Client: The target is a response regulator receiver domain-containing protein: MYYSCAIVDDEQHAIDVLLDYIEDTHFLRLADAFDNPVDALKTISAGDQIDFLFLDIDMDGMKGTELSQHLRSKARFVIYASSHLENEVRRIDSNFECYLGKPISMKRFTGTIDKLLRLNNLPMNN

The starting nanobody, numbered sequentially, is: QVQLVETGGGLVQAGGSLRLSCAASGSTSSINNMGWFRQAPGKEREFVATIILSGGRTYYADSVKGRFTISRDNGKNMVYLQMHSLKPEDTAIYYCAANLGYSLRSALTYAYWGQGTQVTVSS

Predicted complex (target, then binder):
């Protein structure tokens, strides 16, 4: 059983970090990754539901918090991946599931996923 | 404009191997990634593999991981799909595609497409 992930971040290096972590996490599967919030909105709105949506906040054309509002019905969990302090992110959007401060380590990535799955009584196969 | 031409399709026995090639021409400097999709009769077009032209990172559909390898030449105008351990369910028209943005799996984001090449895997 796999949980699907989508990544939206206008920095390719930030996307590559999360792609590596998803590849190294056996119960996760990449649904897609986007460097453009407009492409992400179009594609994700048209597709199947996503389990984990990783969003950067400050993107050209559309902020990640605005994108999250449009995609709320398509993502089980929204995780902000941001250079902003968590308090600042919470002021912008108080309804996100979790926060990953950049730079993101593998330990913090897996810890965040594990926490969300445990808190929601969802299975994980090591 | 970018033009994509696939070659290398054909008939092969189950367990066999085949190598597809995709030649890109035209205004190729704006391409971010190139990939392969396939469409079997009566099914929707599905993602197979993609390669990010800067850095060479590759991504595969679960159904082909470990059996297929995407690669490119040093000139960045040719992309290859090496297929091993072919199964009858791999029978499809294989399309080369090019993306100007960073999107990996969705056909909706690929701007340019080849005409396709048929791969048939007999049992």
């Amino acid at each position: 059983m796999y949980y699907s992930c989508a990544i939206v971040d206008d920095e390719q290096h930030a996307i590559d970090v999360l792609l590596d972590y998803i590849e190294d996490t056996h119960f996760l599967r990449l649904a897609d990754a986007f460097d453009n919030p407009v492409d992400a909105l179009k594609t994700i709105s048209a597709g199947d539901q996503i389990d984990f949506l990783f969003l950067d906040i400050d993107m050209d054309g559309m902020k990640g918090t605005e994108l999250s509002q449009h995609l709320r019905s398509k993502a089980r969990f929204v995780i902000y991946a941001s250079s902003h302090l968590e308090n600042e992110v919470r002021r912008i959007d108080s309804n996100f599931e979790c926060y990953l401060g950049k730079p993101i380590s593998m330990k913090r990535f897996t810890g965040t996923i594990d926490k969300l799955l445990r808190l929601n009584n969802l299975p994980m196969n090591n | 404009q970018v033009q994509l031409v696939e070659t290398g399709g054909g008939l092969v026995q189950a367990g066999g191997s085949l190598r597809l090639s995709c030649a890109a021409s035209g205004s190729t400097s704006s391409i971010n990634n190139m990939g392969w999709f396939r469409q079997a009769p009566g099914k929707e077009r599905e993602f197979v593999a993609t390669i990010i032209l800067s850095g060479g990172r590759t991504y595969y559909a679960d159904s082909v991981k470990g059996r297929f390898t995407i690669s490119r030449d040093n000139g960045k105008n040719m992309v290859y799909l090496q297929m091993h351990s072919l199964k009858p369910e791999d029978t499809a028209i294989y399309y080369c595609a090019a993306n100007l943005g960073y999107s990996l799996r969705s056909a909706l984001t690929y701007a340019y497409w080849g005409q396709g090449t048929q791969v048939t895997v007999s049992s």

Consultant: All structures and outcomes here are computed by a structural model and remain unverified by measurement.

Client: Is the R105I variant, in CDR3, predicted to bind more tightly than the starting design?

Consultant: Yes, more tightly. The starting design has no reliable placement, whereas I105 rests against target L30, A31 and D32, its backbone hydrogen bonding to D32. A compact hydrophobic side chain probably suits this patch better than long, charged arginine. This becomes the baseline.

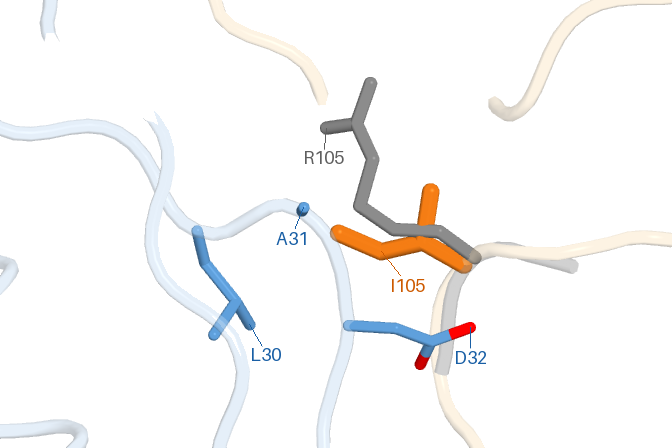
R105I beside target L30, A31 and D32, with the old side chain gray, the new one orange and target residues blue. Dashes in these pictures mark polar contacts in a single prediction; the text goes by what most predictions agree on, which may be fewer bonds.

Client: Could Y102L/I105R, both in CDR3, weaken the interaction?

Consultant: Yes, it likely does, and the model cannot settle on a placement. Y102 lies against target Q12, I15, A33 and D35 and hydrogen bonds to D16. Leucine lacks its ring and hydroxyl, but restoring R105 could explain the loss by itself. The baseline stays.

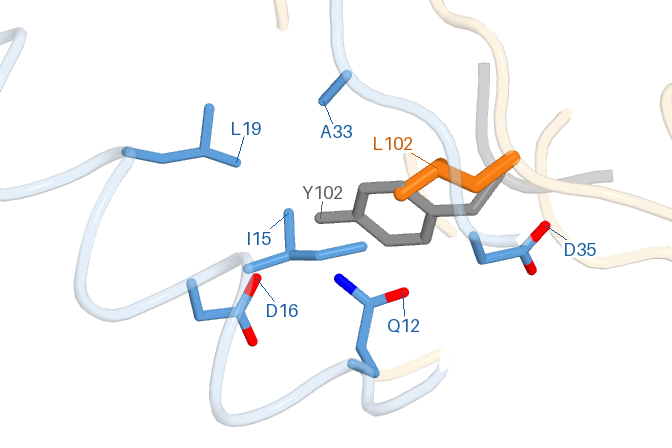
Y102L with target Q12, I15, D16, L19, A33 and D35.

Client: How would S103V/T109H, in CDR3, change the interaction?

Consultant: It is predicted to weaken it. Serine hydrogen bonds to target D32 and leans on F34, while valine only grazes them. H109 keeps threonine's contact with target D39 and adds hydrogen bonds to its backbone and to T43. Those gains apparently fall short, and neither substitution is kept.

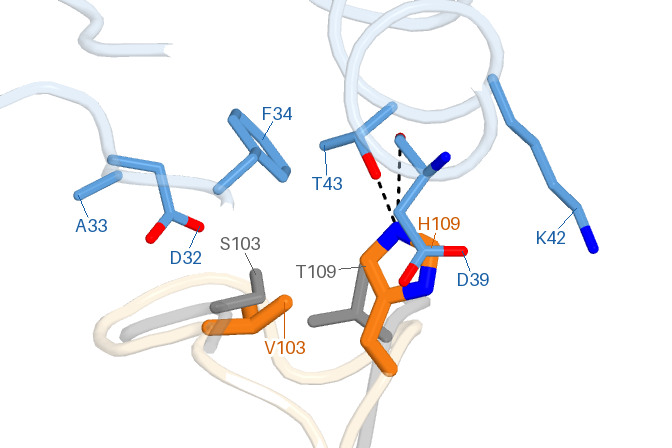
S103V/T109H with target D32, A33, F34, D39, K42 and T43.

Client: Up, down or flat: predicted binding after R57G/G101A?

Consultant: Far down, with no dependable placement. R57, in CDR2, forms salt bridges with target D16 and D20 and lies along L19, all of which needs a side chain. G101, in CDR3, merely brushes target D35. Losing arginine is the likelier cause, though alanine may also restrict the loop. Both are dropped.

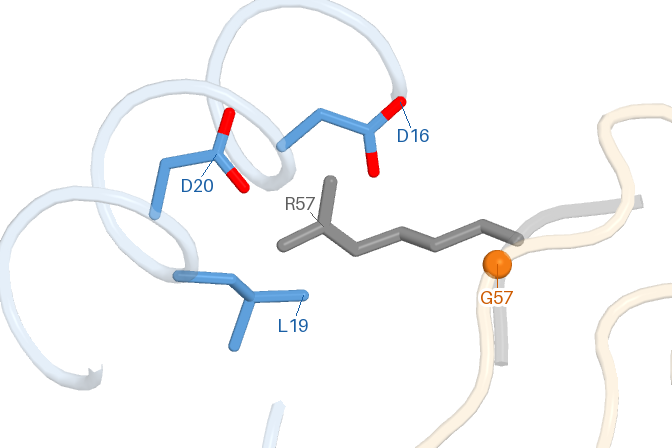
R57G with target D16, L19 and D20.

Client: Does the CDR3 variant S106Y/T109N bind more tightly than the baseline in the model?

Consultant: No, much less tightly, and its position becomes uncertain. S106 sits against target T43 with its backbone bonded to D32, while T109 touches target D39. Tyrosine may be too bulky for serine's place, but asparagine could contribute too. The baseline stands.

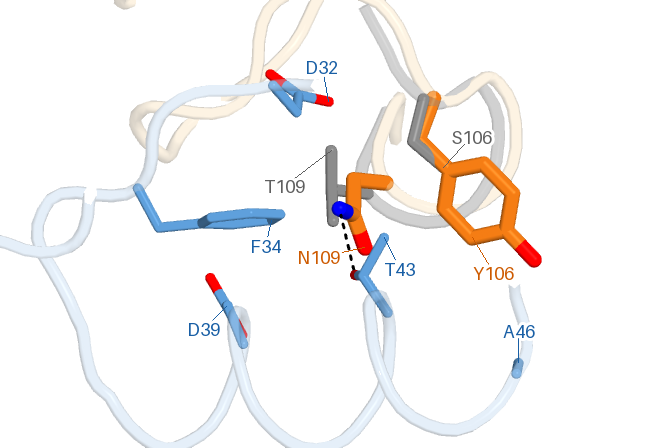
S106Y/T109N with target D32, F34, D39, T43 and A46.

Client: Could S103I/I105L, in CDR3, weaken the interaction?

Consultant: Yes, that is the prediction. I103 touches target F34 and D39 but loses serine's hydrogen bond to D32. L105 keeps the backbone bond to D32, yet nestles only against L30, giving up A31 and D32. Isoleucine's branching may fit position 105 better, though either substitution could be responsible. Neither stays.

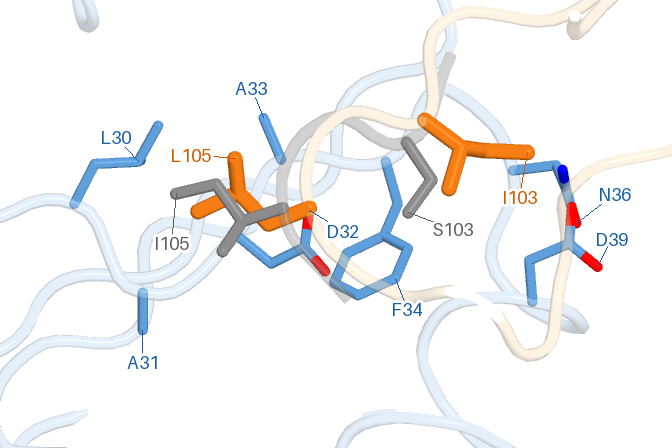
S103I/I105L with target L30, A31, D32, A33, F34, N36 and D39.

Client: How would N32K/I52V, in CDR1 and CDR2 respectively, change the interaction?

Consultant: It should strengthen it. Binder position 32 loses a faint contact with target Q12, and position 52 acquires one, which explains little. CDR3 also adjusts: S103 gains hydrogen bonds to target D35, while Y102 switches its hydrogen bond from D16 to Q12 and leaves I15 and A33. The benefit may be indirect, and the pair joins the baseline.

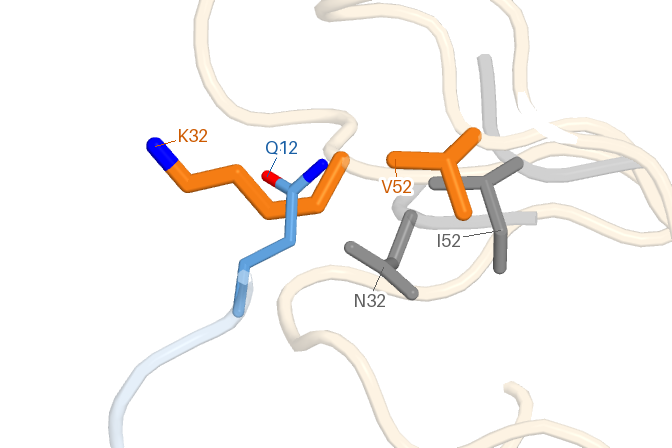
N32K/I52V with target Q12.

Client: Up, down or flat: expected binding after G101K/S106T in CDR3?

Consultant: Up. Where glycine skims target D35, K101 reaches D39 and forms a salt bridge, despite the like charge of target K42 nearby. T106 keeps serine's contacts with target D32 and T43 and adds a side-chain hydrogen bond to D32. Binder K32 now pairs with D35, and Y102 regains I15 and A33, though some hydrogen bonds to Q12 and D35 go. Both substitutions plausibly suit this acidic surface, and both carry forward.

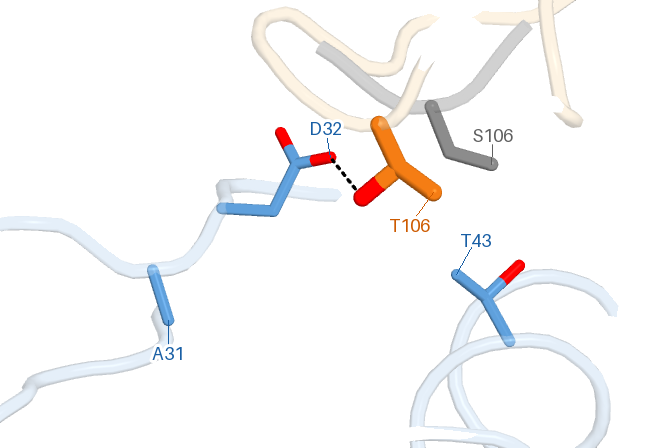
S106T with target A31, D32 and T43.

Client: Is the CDR3 variant Y102W/L108D predicted to bind more tightly than the baseline?

Consultant: Yes, more tightly. Tryptophan covers the same target residues as tyrosine, Q12, I15, A33, F34 and D35, and restores a backbone-to-backbone hydrogen bond with D35. I105 gains contact with A31, although the K32 salt bridge and the S103 hydrogen bond to target D32 disappear. Neither residue at 108 touches the target consistently, so the larger ring is the likelier, though unproven, cause. This is the new baseline.

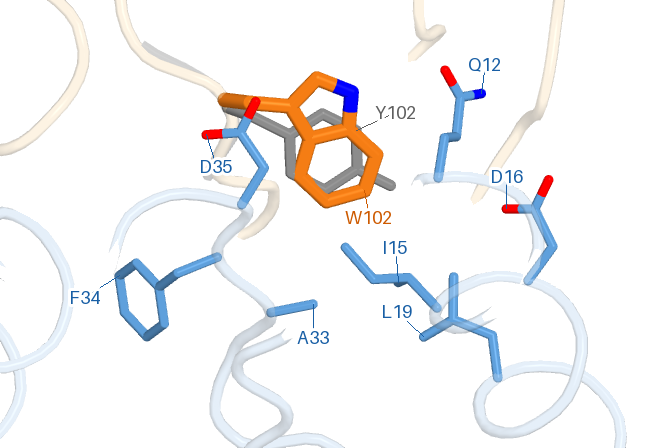
Y102W with target Q12, I15, D16, L19, A33, F34 and D35.

Client: Could T109Y, in CDR3, weaken the interaction?

Consultant: Yes, it likely weakens it greatly. T109 now rests on target T43, and with tyrosine the model finds no convincing fit. This substitution acts alone, suggesting that a large ring is poorly accommodated here. Threonine stays.

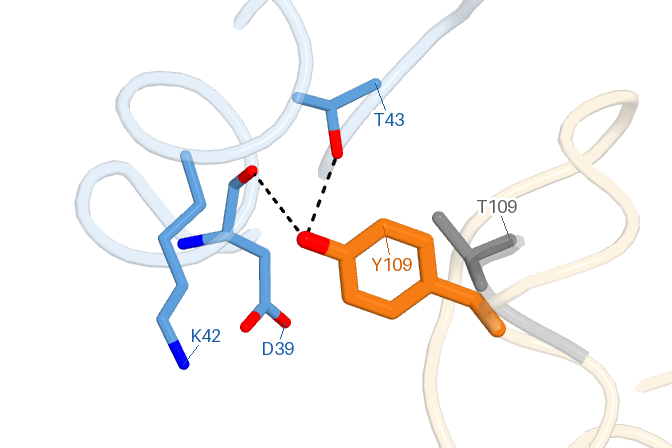
T109Y with target D39, K42 and T43.

Client: How would W102I/T106N, in CDR3, change the interaction?

Consultant: It is expected to weaken it substantially. I102 keeps target I15, F34 and D35 but loses tryptophan's reach to Q12 and A33. N106 retains the backbone bond to target D32 without threonine's side-chain bond, and T109 leaves T43. Gains elsewhere, including a salt bridge from K32 to target D35, apparently cannot offset the smaller footprint and lost bond. The baseline holds.

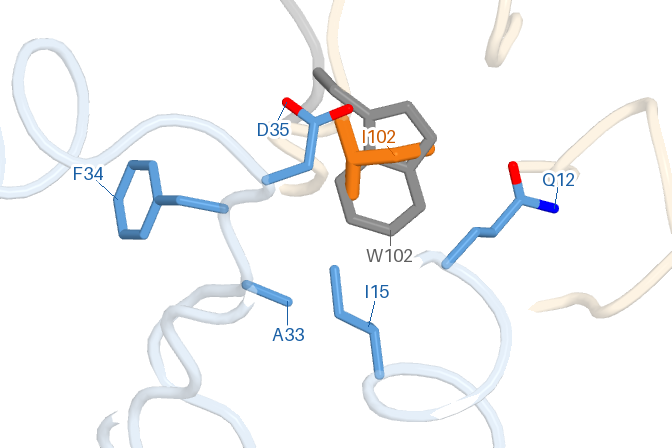
W102I with target Q12, I15, A33, F34 and D35.

Client: Up, down or flat: modelled binding after V52I/Y59F in CDR2?

Consultant: Down. Either residue at 52 just brushes target Q12, and either ring at 59 lies against target E23 and L30. The contacts do not explain the decline, so V52 and Y59 remain without a clear reason for the preference.

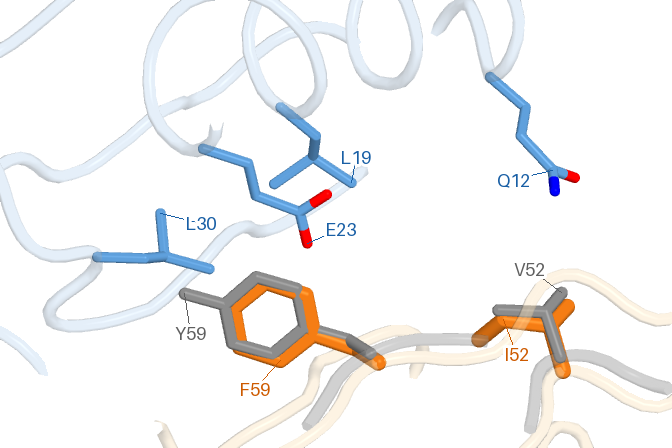
V52I/Y59F with target Q12, L19, E23 and L30.

Client: Is the R57H/L104K variant, spanning CDR2 and CDR3, expected to bind more tightly than the baseline?

Consultant: No, far less tightly, with no trustworthy placement. R57 now forms salt bridges with target D16, D20 and E23, which shorter, mostly neutral histidine would struggle to replace. L104 sits against target L19 and A33, where lysine would bring charge into a hydrophobic patch. Either could be costly, and both are discarded.

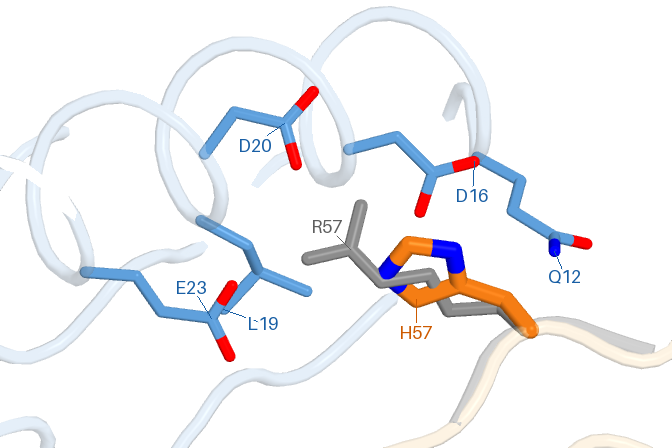
R57H, with the variant laid onto the baseline's pose, beside target Q12, D16, L19, D20 and E23.

Client: Could R57Y/Y59I, in CDR2, weaken the interaction?

Consultant: Yes, severely, according to the model, which cannot place it reliably. Tyrosine at 57 offers the target's acidic helix no positive charge, and isoleucine at 59 removes the ring resting on target E23 and L30. Every variant replacing R57 fares badly, although each carries another substitution. The baseline is unchanged.

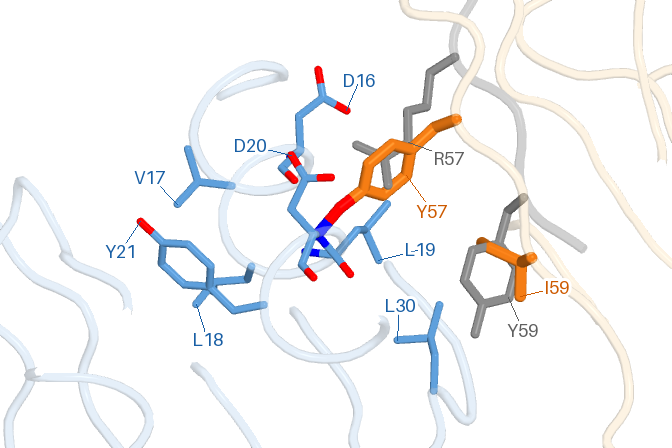
R57Y/Y59I with target D16, V17, L18, L19, D20, Y21 and L30.

Client: How would V52E/Y59G, in CDR2, change the interaction?

Consultant: It is predicted to weaken it sharply, leaving the placement unresolved. Replacing the valine beside target Q12 with glutamate brings negative charge toward an acidic helix, while glycine removes the side chain touching E23 and L30. Both may hurt, and neither is kept.

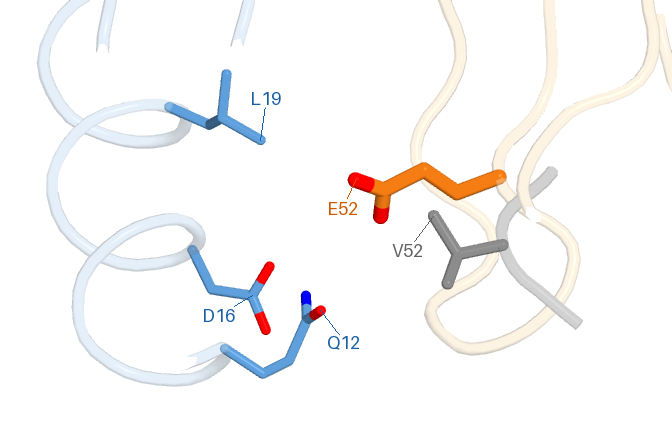
V52E with target Q12, D16 and L19.

Client: Which design comes out best overall?

Consultant: The one carrying N32K/I52V/G101K/Y102W/R105I/S106T/L108D. It has a confidently modelled interface and is predicted to bind far better than the start.

Its sequence is: QVQLVETGGGLVQAGGSLRLSCAASGSTSSIKNMGWFRQAPGKEREFVATIVLSGGRTYYADSVKGRFTISRDNGKNMVYLQMHSLKPEDTAIYYCAANLKWSLITADTYAYWGQGTQVTVSS

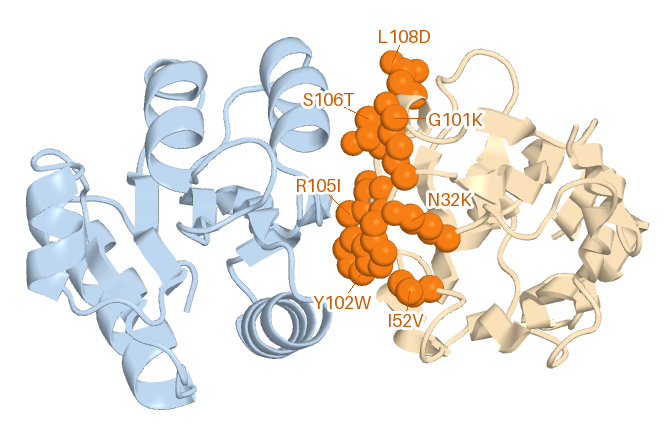
The final complex, with the target pale blue, the binder pale orange and side chains differing from the start as orange spheres.

Client: What does this target want from a binder?

Consultant: The predictions favor a CDR3 that follows the target from L30 to D35, with backbone hydrogen bonds from binder 104, 105 and 106 to D32 and from 102 to D35. They favor a large aromatic at 102, hydrophobic leucine at 104 and isoleucine at 105, with small hydroxyl-bearing residues at 103, 106 and 109.

Positive charge suits the target's acidic patches, with binder R57 facing D16, D20 and E23, and K101 facing D39. Binder Y59 covers target E23 and L30, while S54 bonds through its backbone to Q12 and framework D62 pairs with R29.

The predictions argue against arginine at 105 and tyrosine at 109, each tested alone. Less certainly, because the substitutions come in pairs, they discourage replacing R57 or Y59, shrinking 102, enlarging 103, putting a ring at 106, or adding charge at 52 or 104.